The target is a bacterial HNH endonuclease, a member of a family of DNA-cutting enzymes. Its site is a mostly helical surface near the C-terminus, and the binder is a helical minibinder of 92 residues.

Target sequence: MVHFEKSQPAPECLDTEKAKANGDYKCGDVLERTKIDFKNKCYICGYKEPVTINVEHFRPHKSNKDLKFQWENLFWSCSHCNNTKLDNYDDIIDCTDINEDVENRLKITMKPFPKETVTIEPLDQNPSTLSTVELLKAVFNGTTKLKTIEASNLRNKILEDILDFQEYLNNYYKDGFDDDDKAIFLAHIKRHLKKSSNFTAFKRWIIRENEVLLADFEQYFD

Starting binder sequence: GNALVDKKLRKYIAIYEKNGPDLENIKEFLAELIDVFKQFKKDNPGDPEAVKVADKNLIHLEGVAEAIEDMTPEDQVNAFKGIVKKFKKAMQ

Modelled complex:
């Protein structure tokens, strides 16, 4: 999870649709603005441009019209993560609130071998941190036979993206490349570290876990 | 294709030799190269190898284009030279 800022003001159609008996919260430009605000990434797993992604409620609205049409409660989530969350992960970190400091509360790592493994560690003991850790473990490992297959596909996508990133890191420090080559490797390292990149949190944690990498690249965390 | 890439390289090498590269010229260079590979992919939809080569070059060029404004002037110049070197080598 990384921080995303929701654009303001809220789409006016939400108030109009809230007043209806059978209003639609996916009104006007809600989908397009939510997509842009979240950089077309699932807010839970960080997967960019997944096939099945949509506007979902951060807090379950349970027939509460205020929550159903609240702009601040509309997040961009893939089907796998949303369906996993509907299995009762209600008090999770709000990644749209800058004061929640989501990136410094969750350590997220991928080990590529012998078996691709995702580890989620809480960096504090707040209830929302612990709940978010349990949600992310369920997302990346699966809770049913079908969700285990989806989680495995997700881990393979993460591995592919991380291996590409690590290749640019290795080349950046490798002897025999000149300044022109290193500038290209740096460009790709910076691309991978952007909020808008695929699985950004995993790649930022690769940087955080190495003192030399952190000194060289922390400045490129947007 | 390759003829269009060579034409773009020659254009921006000449600009560099006369005035030096600046950020706006580097951005135009990247945009024109990206358009070449996008059009090549569009013109060759039934050739999986051509599409694969075009996609690899697009990922490379679009990655540089996304990051170029946040680079120092020295890194911008080195990125321009790196792109020219990459595609001059590929055309030999």
């Amino acid at each position: 999870m990384v921080h995303f800022e929701k654009s303001q003001p809220a789409p006016e159609c939400l108030d109009t649709e809230k007043a209806k008996a059978n209003g639609d919260y996916k009104c006007g430009d809600v989908l397009e603005r939510t997509k842009i605000d979240f950089k077309n990434k699932c807010y839970i797993c960080g997967y960019k441009e997944p096939v099945t992604i949509n506007v979902e409620h951060f807090r379950p609205h349970k027939s509460n019209k205020d929550l159903k049409f609240q702009w601040e409660n509309l997040f961009w989530s893939c089907s796998h993560c949303n369906n996993t969350k509907l299995d009762n992960y209600d008090d999770i970190i709000d990644c749209t609130d800058i004061n929640e400091d989501v990136e410094n509360r969750l350590k997220i790592t991928m080990k590529p071998f012998p078996k691709e493994t995702v580890t989620i560690e809480p960096l504090d003991q707040n209830p929302s941190t612990l709940s978010t850790v349990e949600l992310l473990k369920a997302v990346f490992n699966g809770t049913t036979k079908l969700k285990t297959i989806e989680a495995s596909n997700l881990r393979n996508k993460i591995l592919e993206d991380i291996l590409d990133f690590q290749e640019y890191l290795n080349n950046y420090y490798k002897d025999g490349f000149d300044d022109d080559d290193k500038a290209i490797f740096l460009a790709h390292i910076k691309r991978h570290l952007k909020k808008s990149s695929n699985f950004t949190a995993f790649k930022r944690w690769i940087i955080r876990e190495n003192e030399v990498l952190l000194a060289d690249f922390e400045q490129y965390f947007d | 294709g390759n003829a269009l890439v060579d034409k773009k390289l020659r254009k921006y090498i000449a600009i560099y030799e006369k005035n030096g590269p600046d950020l706006e010229n580097i951005k135009e260079f990247l945009a024109e190269l990206i358009d070449v590979f996008k059009q090549f992919k569009k013109d060759n939809p039934g050739d999986p190898e051509a599409v694969k080569v075009a996609d690899k070059n697009l990922i490379h060029l679009e990655g540089v284009a996304e990051a170029i404004e946040d680079m120092t002037p020295e890194d911008q110049v080195n990125a321009f030279k790196g792109i020219v070197k990459k595609f001059k080598k590929a055309m030999q």

The site runs from an acidic stretch, Asp178 to Asp181, through a nonpolar middle of Ala183, Ile184, Leu186 and Ala187, to His188 and a basic group of Lys190, Arg191 and Lys194. The starting binder meets it with helix 3, helix 4 and the loop between them. Nothing here is measured in a laboratory: the structures and the scores behind each outcome are computed predictions.

## Mutant 1: Asp70Arg

Asp70Arg scores below the starting design. Asp70, at the end of binder helix 3, makes a backbone hydrogen bond with target Lys190, whereas the mutant has no reliably predicted binding position. Arginine brings a positive charge close to target Lys190 and Lys194, so repulsion is a plausible cause.

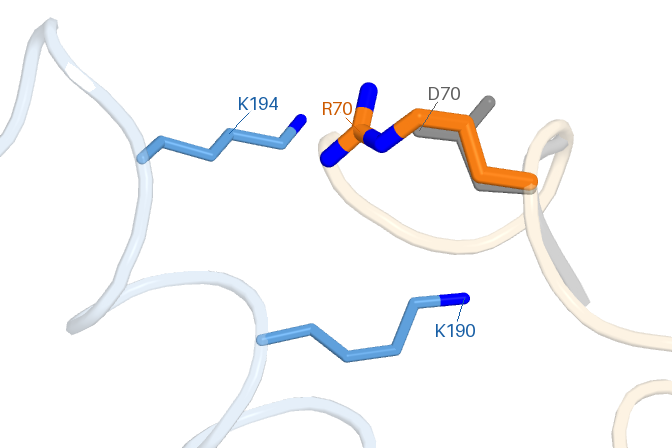
Asp70Arg overlaid on the earlier design's pose, with the old side chain in gray, the new one in orange, and target Lys190 and Lys194 in blue. Only one of the repeated predictions is pictured each time, with dashes for its possible hydrogen bonds; only those that persist from model to model count as bonds in the text.

## Mutant 2: Asp70Glu/Lys81Ile

Asp70Glu/Lys81Ile scores far below the starting design, and its placement on the target is uncertain. Glutamate keeps the charge at position 70 but lengthens the side chain, while isoleucine removes a helix 4 lysine that lies against the oppositely charged target Asp180. Either change, or both, could be responsible.

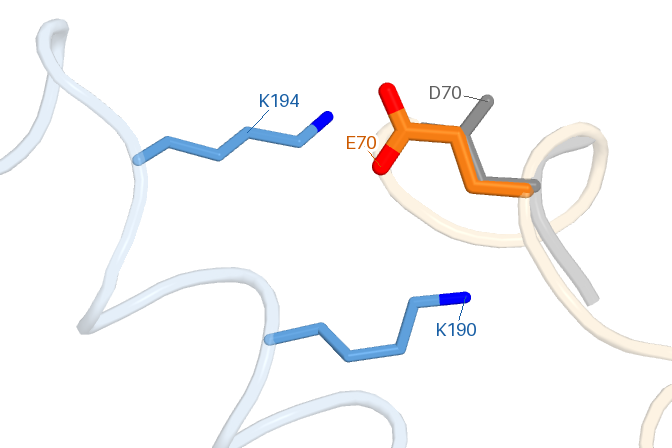
Asp70Glu overlaid on the earlier pose, with target Lys190 and Lys194.

## Mutant 3: Lys85Arg

With Lys85Arg, the binder scores far below the starting design. Lys85 in helix 4 forms salt bridges with target Asp178 and Asp181, and the mutant yields no dependable model of the complex. Since the positive charge is retained, this acidic patch may fit the compact amino group of lysine better than the broad guanidinium group of arginine.

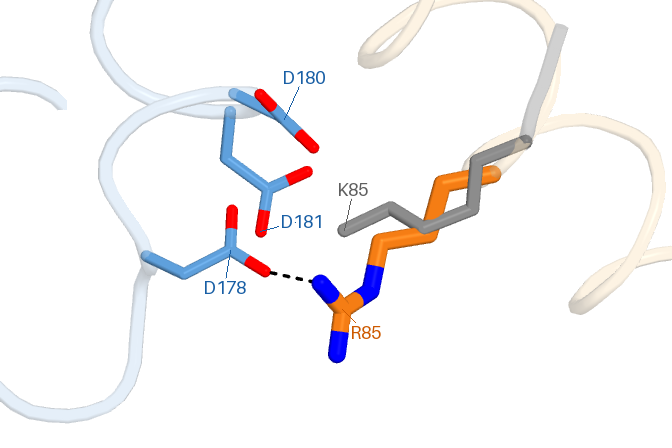
Lys85Arg with target Asp178, Asp180 and Asp181.

## Mutant 4: Phe87Tyr

Phe87Tyr scores above the starting design and is carried forward. Neither residue at this helix 4 position keeps a consistent contact with the target, so the contacts do not explain the gain. The added hydroxyl may act indirectly, through the binder's own fold.

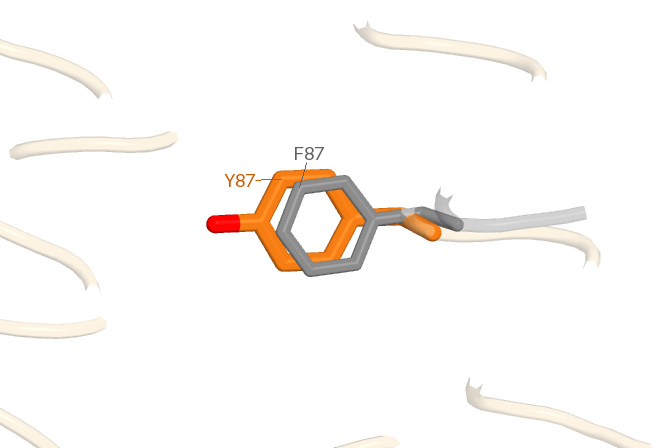
Phe87Tyr, with no target residue near enough to be drawn.

## Mutant 5: Ile59Gly/Met71Leu

Added to Phe87Tyr, Ile59Gly/Met71Leu scores above the best design so far, and both mutations are kept. In the Phe87Tyr design, loop residue Met71 rests against target Ala183; leucine instead lies against Leu186, Ala187 and Lys190. In helix 3, Ile59 grazes target His188 and Arg191, and glycine retains only the faint contact with His188. A better fit of leucine to the nonpolar patch is a reasonable explanation, but neither mutation is tested alone, so the credit cannot be assigned.

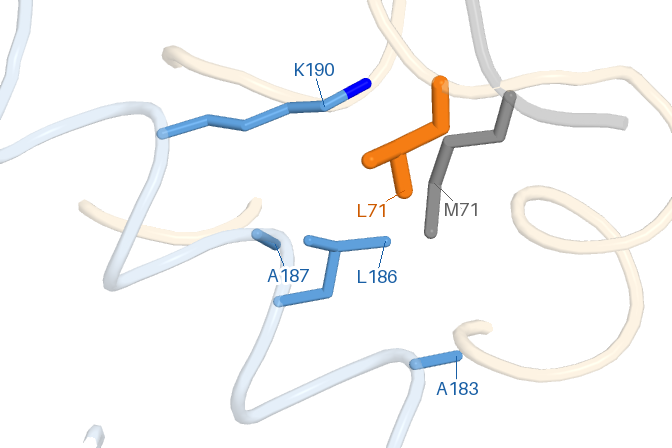
Met71Leu with target Ala183, Leu186, Ala187 and Lys190.

## Mutant 6: Ile83Tyr

Ile83Tyr scores far below the best design so far, which now carries Ile59Gly/Met71Leu/Phe87Tyr. Ile83 in helix 4 makes a hydrophobic contact with target Ile184, and with tyrosine the binder can no longer be placed with confidence. A long aromatic side chain with a polar tip is probably a poor fit for this space.

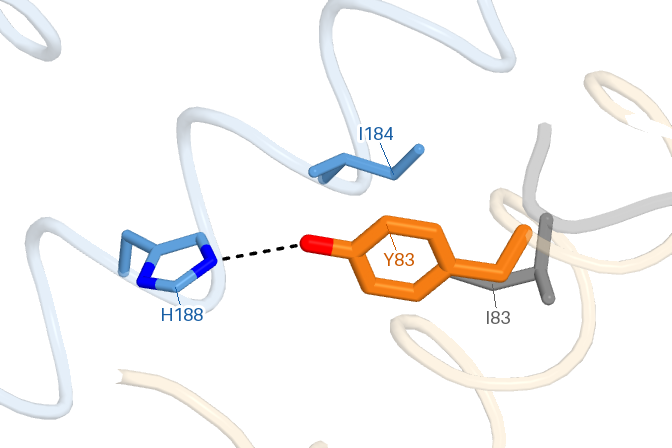
Ile83Tyr with target Ile184 and His188.

## Mutant 7: Leu71Glu

Leu71Glu falls far below the best design so far. Binder Leu71 covers target Leu186 and Ala187 and reaches Lys190, while the glutamate mutant has no clear binding mode. Glutamate could in principle pair with the lysine, but the cost of putting a charge against the nonpolar residues seems to dominate.

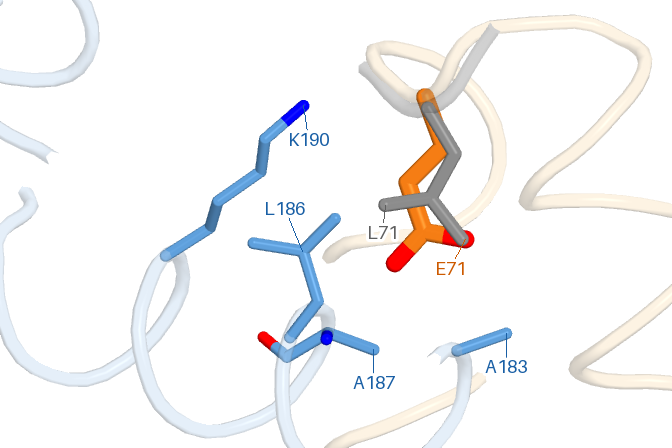
Leu71Glu overlaid on the earlier pose, with target Ala183, Leu186, Ala187 and Lys190.

## Mutant 8: Gly82Ala

The Gly82Ala mutant scores far below the best design so far. Gly82 in helix 4 only brushes target Asp180 and Ile184, yet one added methyl group leaves the predicted complex uncertain. Glycine may matter here because its lack of a side chain lets the two proteins approach closely.

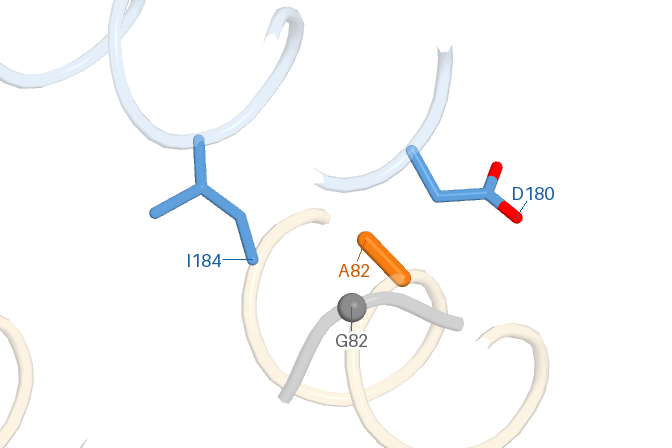
Gly82Ala with target Asp180 and Ile184.

## Mutant 9: Leu71Val

Leu71Val scores far below the best design so far, with no trustworthy bound arrangement. Valine is nonpolar like leucine, but shorter and branched nearer the backbone. It probably cannot reach from the binder loop across target Leu186, Ala187 and Lys190, which suggests that shape matters here as well as hydrophobicity.

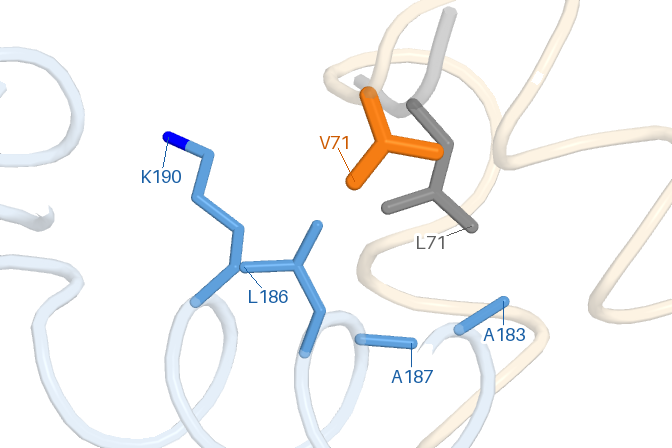
Leu71Val with target Ala183, Leu186, Ala187 and Lys190.

## Mutant 10: Asn78Ala

Asn78Ala puts the score far below that of the best design so far. Asn78 in helix 4 sits against target Asp179, and the contacts of the alanine mutant cannot be reliably assigned. The polar amide likely suits this acidic edge of the site better than a short methyl group does.

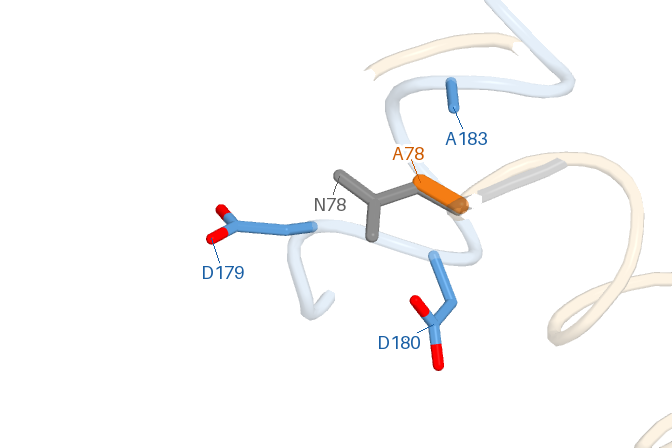
Asn78Ala with target Asp179, Asp180 and Ala183.

## Mutant 11: Glu66Arg

With Glu66Arg, the binder scores far below the best design so far. Glu66 in helix 3 has a backbone hydrogen bond with target Lys194, whereas the mutant finds no well-defined position. As at position 70, the likely difficulty is a large positive side chain facing the basic end of the site, here Arg191 and Lys194.

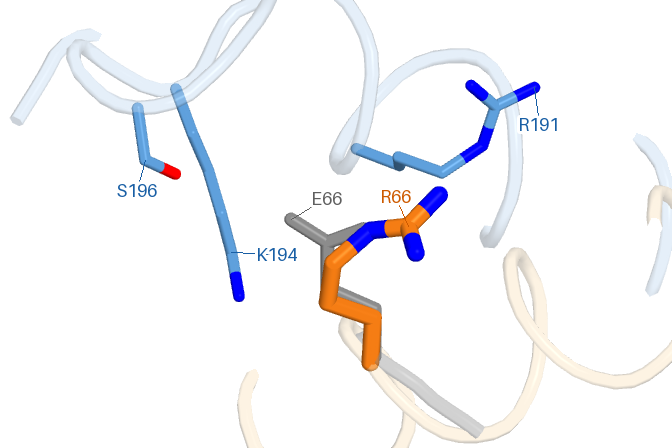
Glu66Arg overlaid on the earlier pose, with target Arg191, Lys194 and Ser196.

## Mutant 12: Gly63Ala

Gly63Ala scores below the best design so far. Gly63 in helix 3 makes only light contact with target His188 and Arg191, and alanine presses against both. However, the backbone hydrogen bond between binder His60 and target His188 disappears. The methyl group may act as a wedge, gaining local contact at the expense of a more useful interaction a helical turn away.

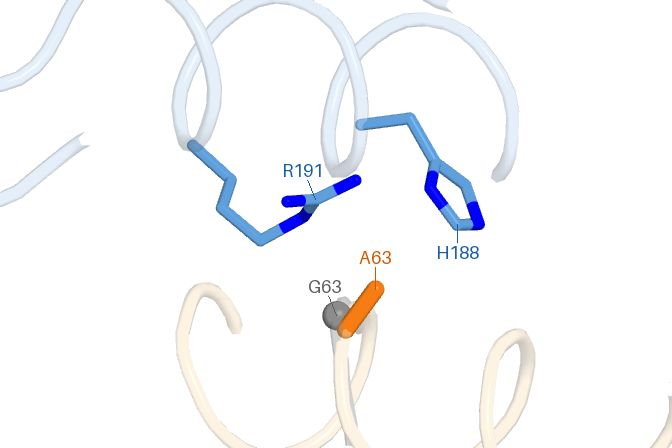
Gly63Ala with target His188 and Arg191.

## Mutant 13: Leu71Trp/Ala79Phe

Leu71Trp/Ala79Phe scores far below the best design so far, and no convincing complex is predicted. Binder Leu71 already lies against target Leu186, Ala187 and Lys190, while Ala79 in helix 4 skims Asp180, Ala183 and Ile184. Two large aromatic groups probably overfill the interface, although their separate effects are unknown.

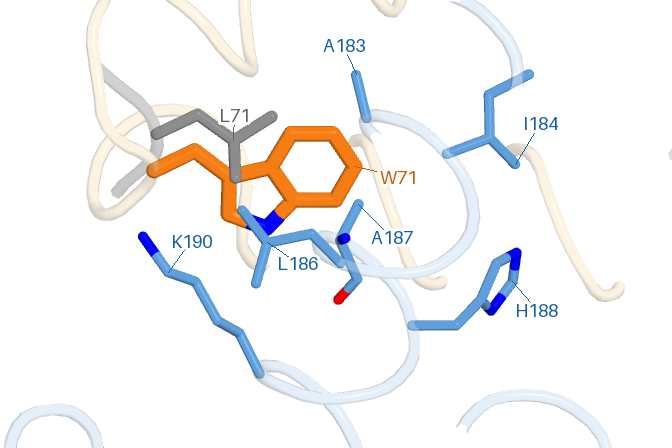
Leu71Trp overlaid on the earlier pose, with target residues including Ala183, Leu186, Ala187 and Lys190.

## Mutant 14: Glu66Ala/Lys85Gly

The score for Glu66Ala/Lys85Gly is far below that of the best design so far. Binder Glu66 has a backbone hydrogen bond with target Lys194, and Lys85 pairs with target Asp178 and Asp181; where the mutant sits is unclear. Glycine cannot form those salt bridges and may also loosen helix 4, but this mutant alone does not separate the two mutations.

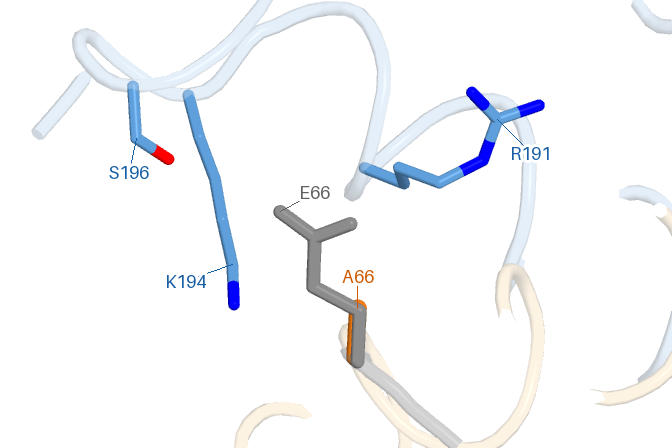
Glu66Ala overlaid on the earlier pose, with target Arg191, Lys194 and Ser196.

## Mutant 15: Glu66Ala

Glu66Ala alone scores about level with the best design so far and is not carried forward. Alanine keeps the backbone hydrogen bond with target Lys194, so the glutamate side chain appears dispensable. This points to Lys85Gly as the main cause of the preceding loss. It also suggests that Glu66Arg suffers from the added charge or bulk of arginine more than from the missing acid.

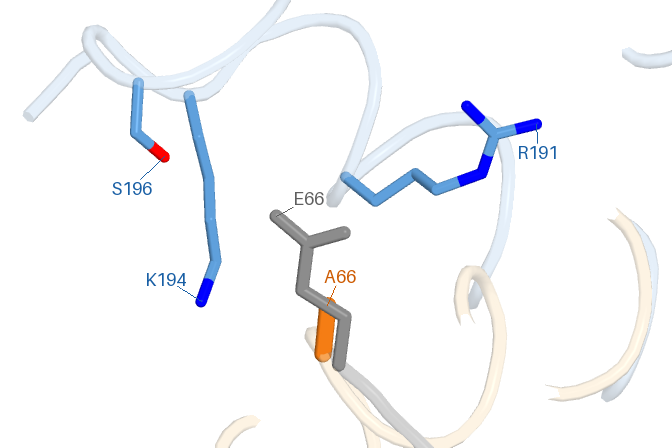
Glu66Ala with target Arg191, Lys194 and Ser196.

## Mutant 16: Gly82Tyr

Gly82Tyr scores far below the best design so far. A large ring replaces the helix 4 glycine that lies just within reach of target Asp180 and Ile184, and the binding geometry becomes uncertain. Together with Gly82Ala, this suggests that there is little room for a side chain of any size.

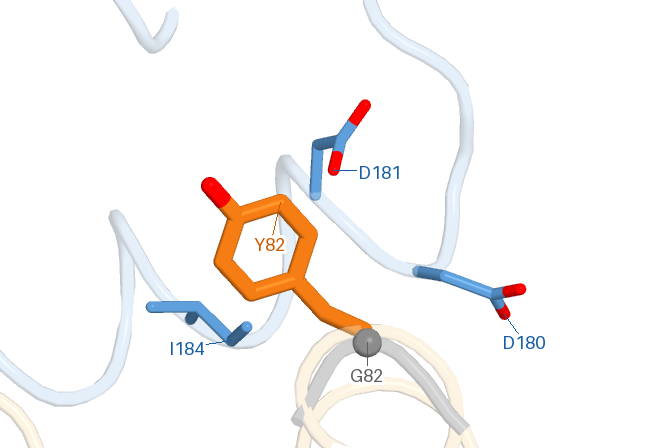
Gly82Tyr overlaid on the earlier pose, with target Asp180, Asp181 and Ile184.

## Mutant 17: His60Tyr

His60Tyr scores above the best design so far and is kept. His60 in helix 3 engages target His188 through both backbone and side-chain hydrogen bonding. Tyrosine preserves the backbone bond, gives up the other and gains contact with target Ile184. Covering more of the site's nonpolar middle with the larger ring appears to outweigh the lost polar interaction.

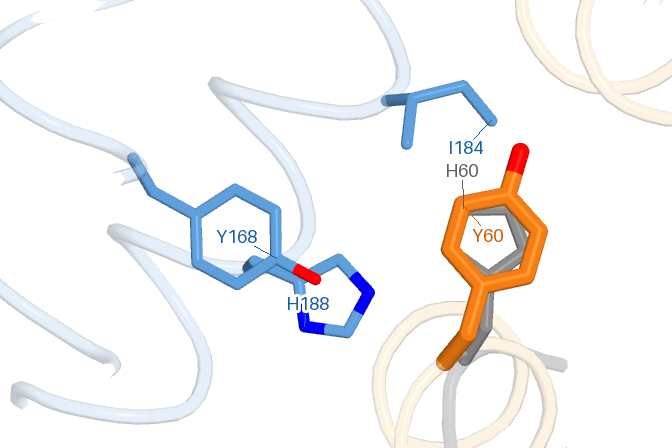
His60Tyr with target Tyr168, Ile184 and His188.

## The resulting design

The best design overall is mutant 17, which carries Ile59Gly/His60Tyr/Met71Leu/Phe87Tyr. It scores far above the starting design, and its interface is predicted with confidence.

Final binder sequence: GNALVDKKLRKYIAIYEKNGPDLENIKEFLAELIDVFKQFKKDNPGDPEAVKVADKNLGYLEGVAEAIEDLTPEDQVNAFKGIVKKYKKAMQ

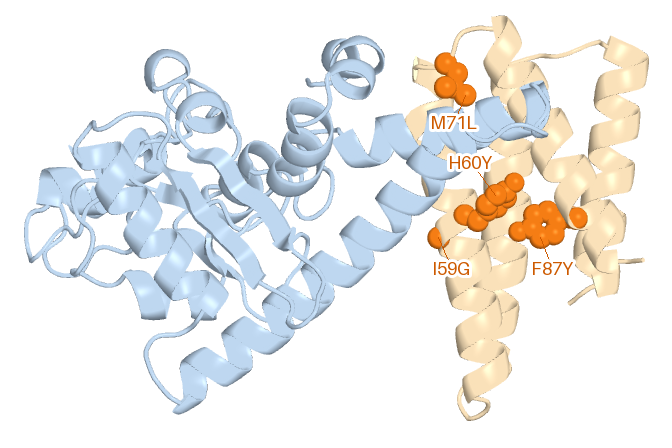
The whole final complex, with the target in pale blue, the binder in pale orange and the side chains that differ from the start as orange spheres.

In the middle of the site, the predictions favor closely fitted hydrophobic side chains. Binder Tyr60, Val64 and Ile83 gather around target Ile184, with Tyr60 also keeping the backbone hydrogen bond to His188. Binder Leu71 covers target Leu186 and Ala187, while Ala67 meets target Ala187 and Asp75 meets target Ala183. Among the variants compared, tyrosine is preferred at 60, isoleucine at 83 and leucine at 71, although the gain over methionine is seen only together with Ile59Gly. Tyrosine is also favored at 87, without a direct contact to explain it.

At the acidic end, the predictions favor lysine at binder position 85 for its salt bridges with target Asp178 and Asp181, and asparagine at 78 against target Asp179. Binder Lys81 lies against target Asp180, although it is never varied alone. At the basic end, binder Asp70 makes a backbone hydrogen bond with target Lys190 and a salt bridge with Lys194, while position 66 keeps its backbone bond to Lys194 with either glutamate or alanine.

The predictions disfavor arginine at binder positions 66, 70 and 85, valine or glutamate at 71, alanine at 78, tyrosine at 83, and paired aromatic residues at 71 and 79. They also favor leaving Gly63 and especially Gly82 unchanged, since even an added methyl group at either position makes the modelled interface less favorable.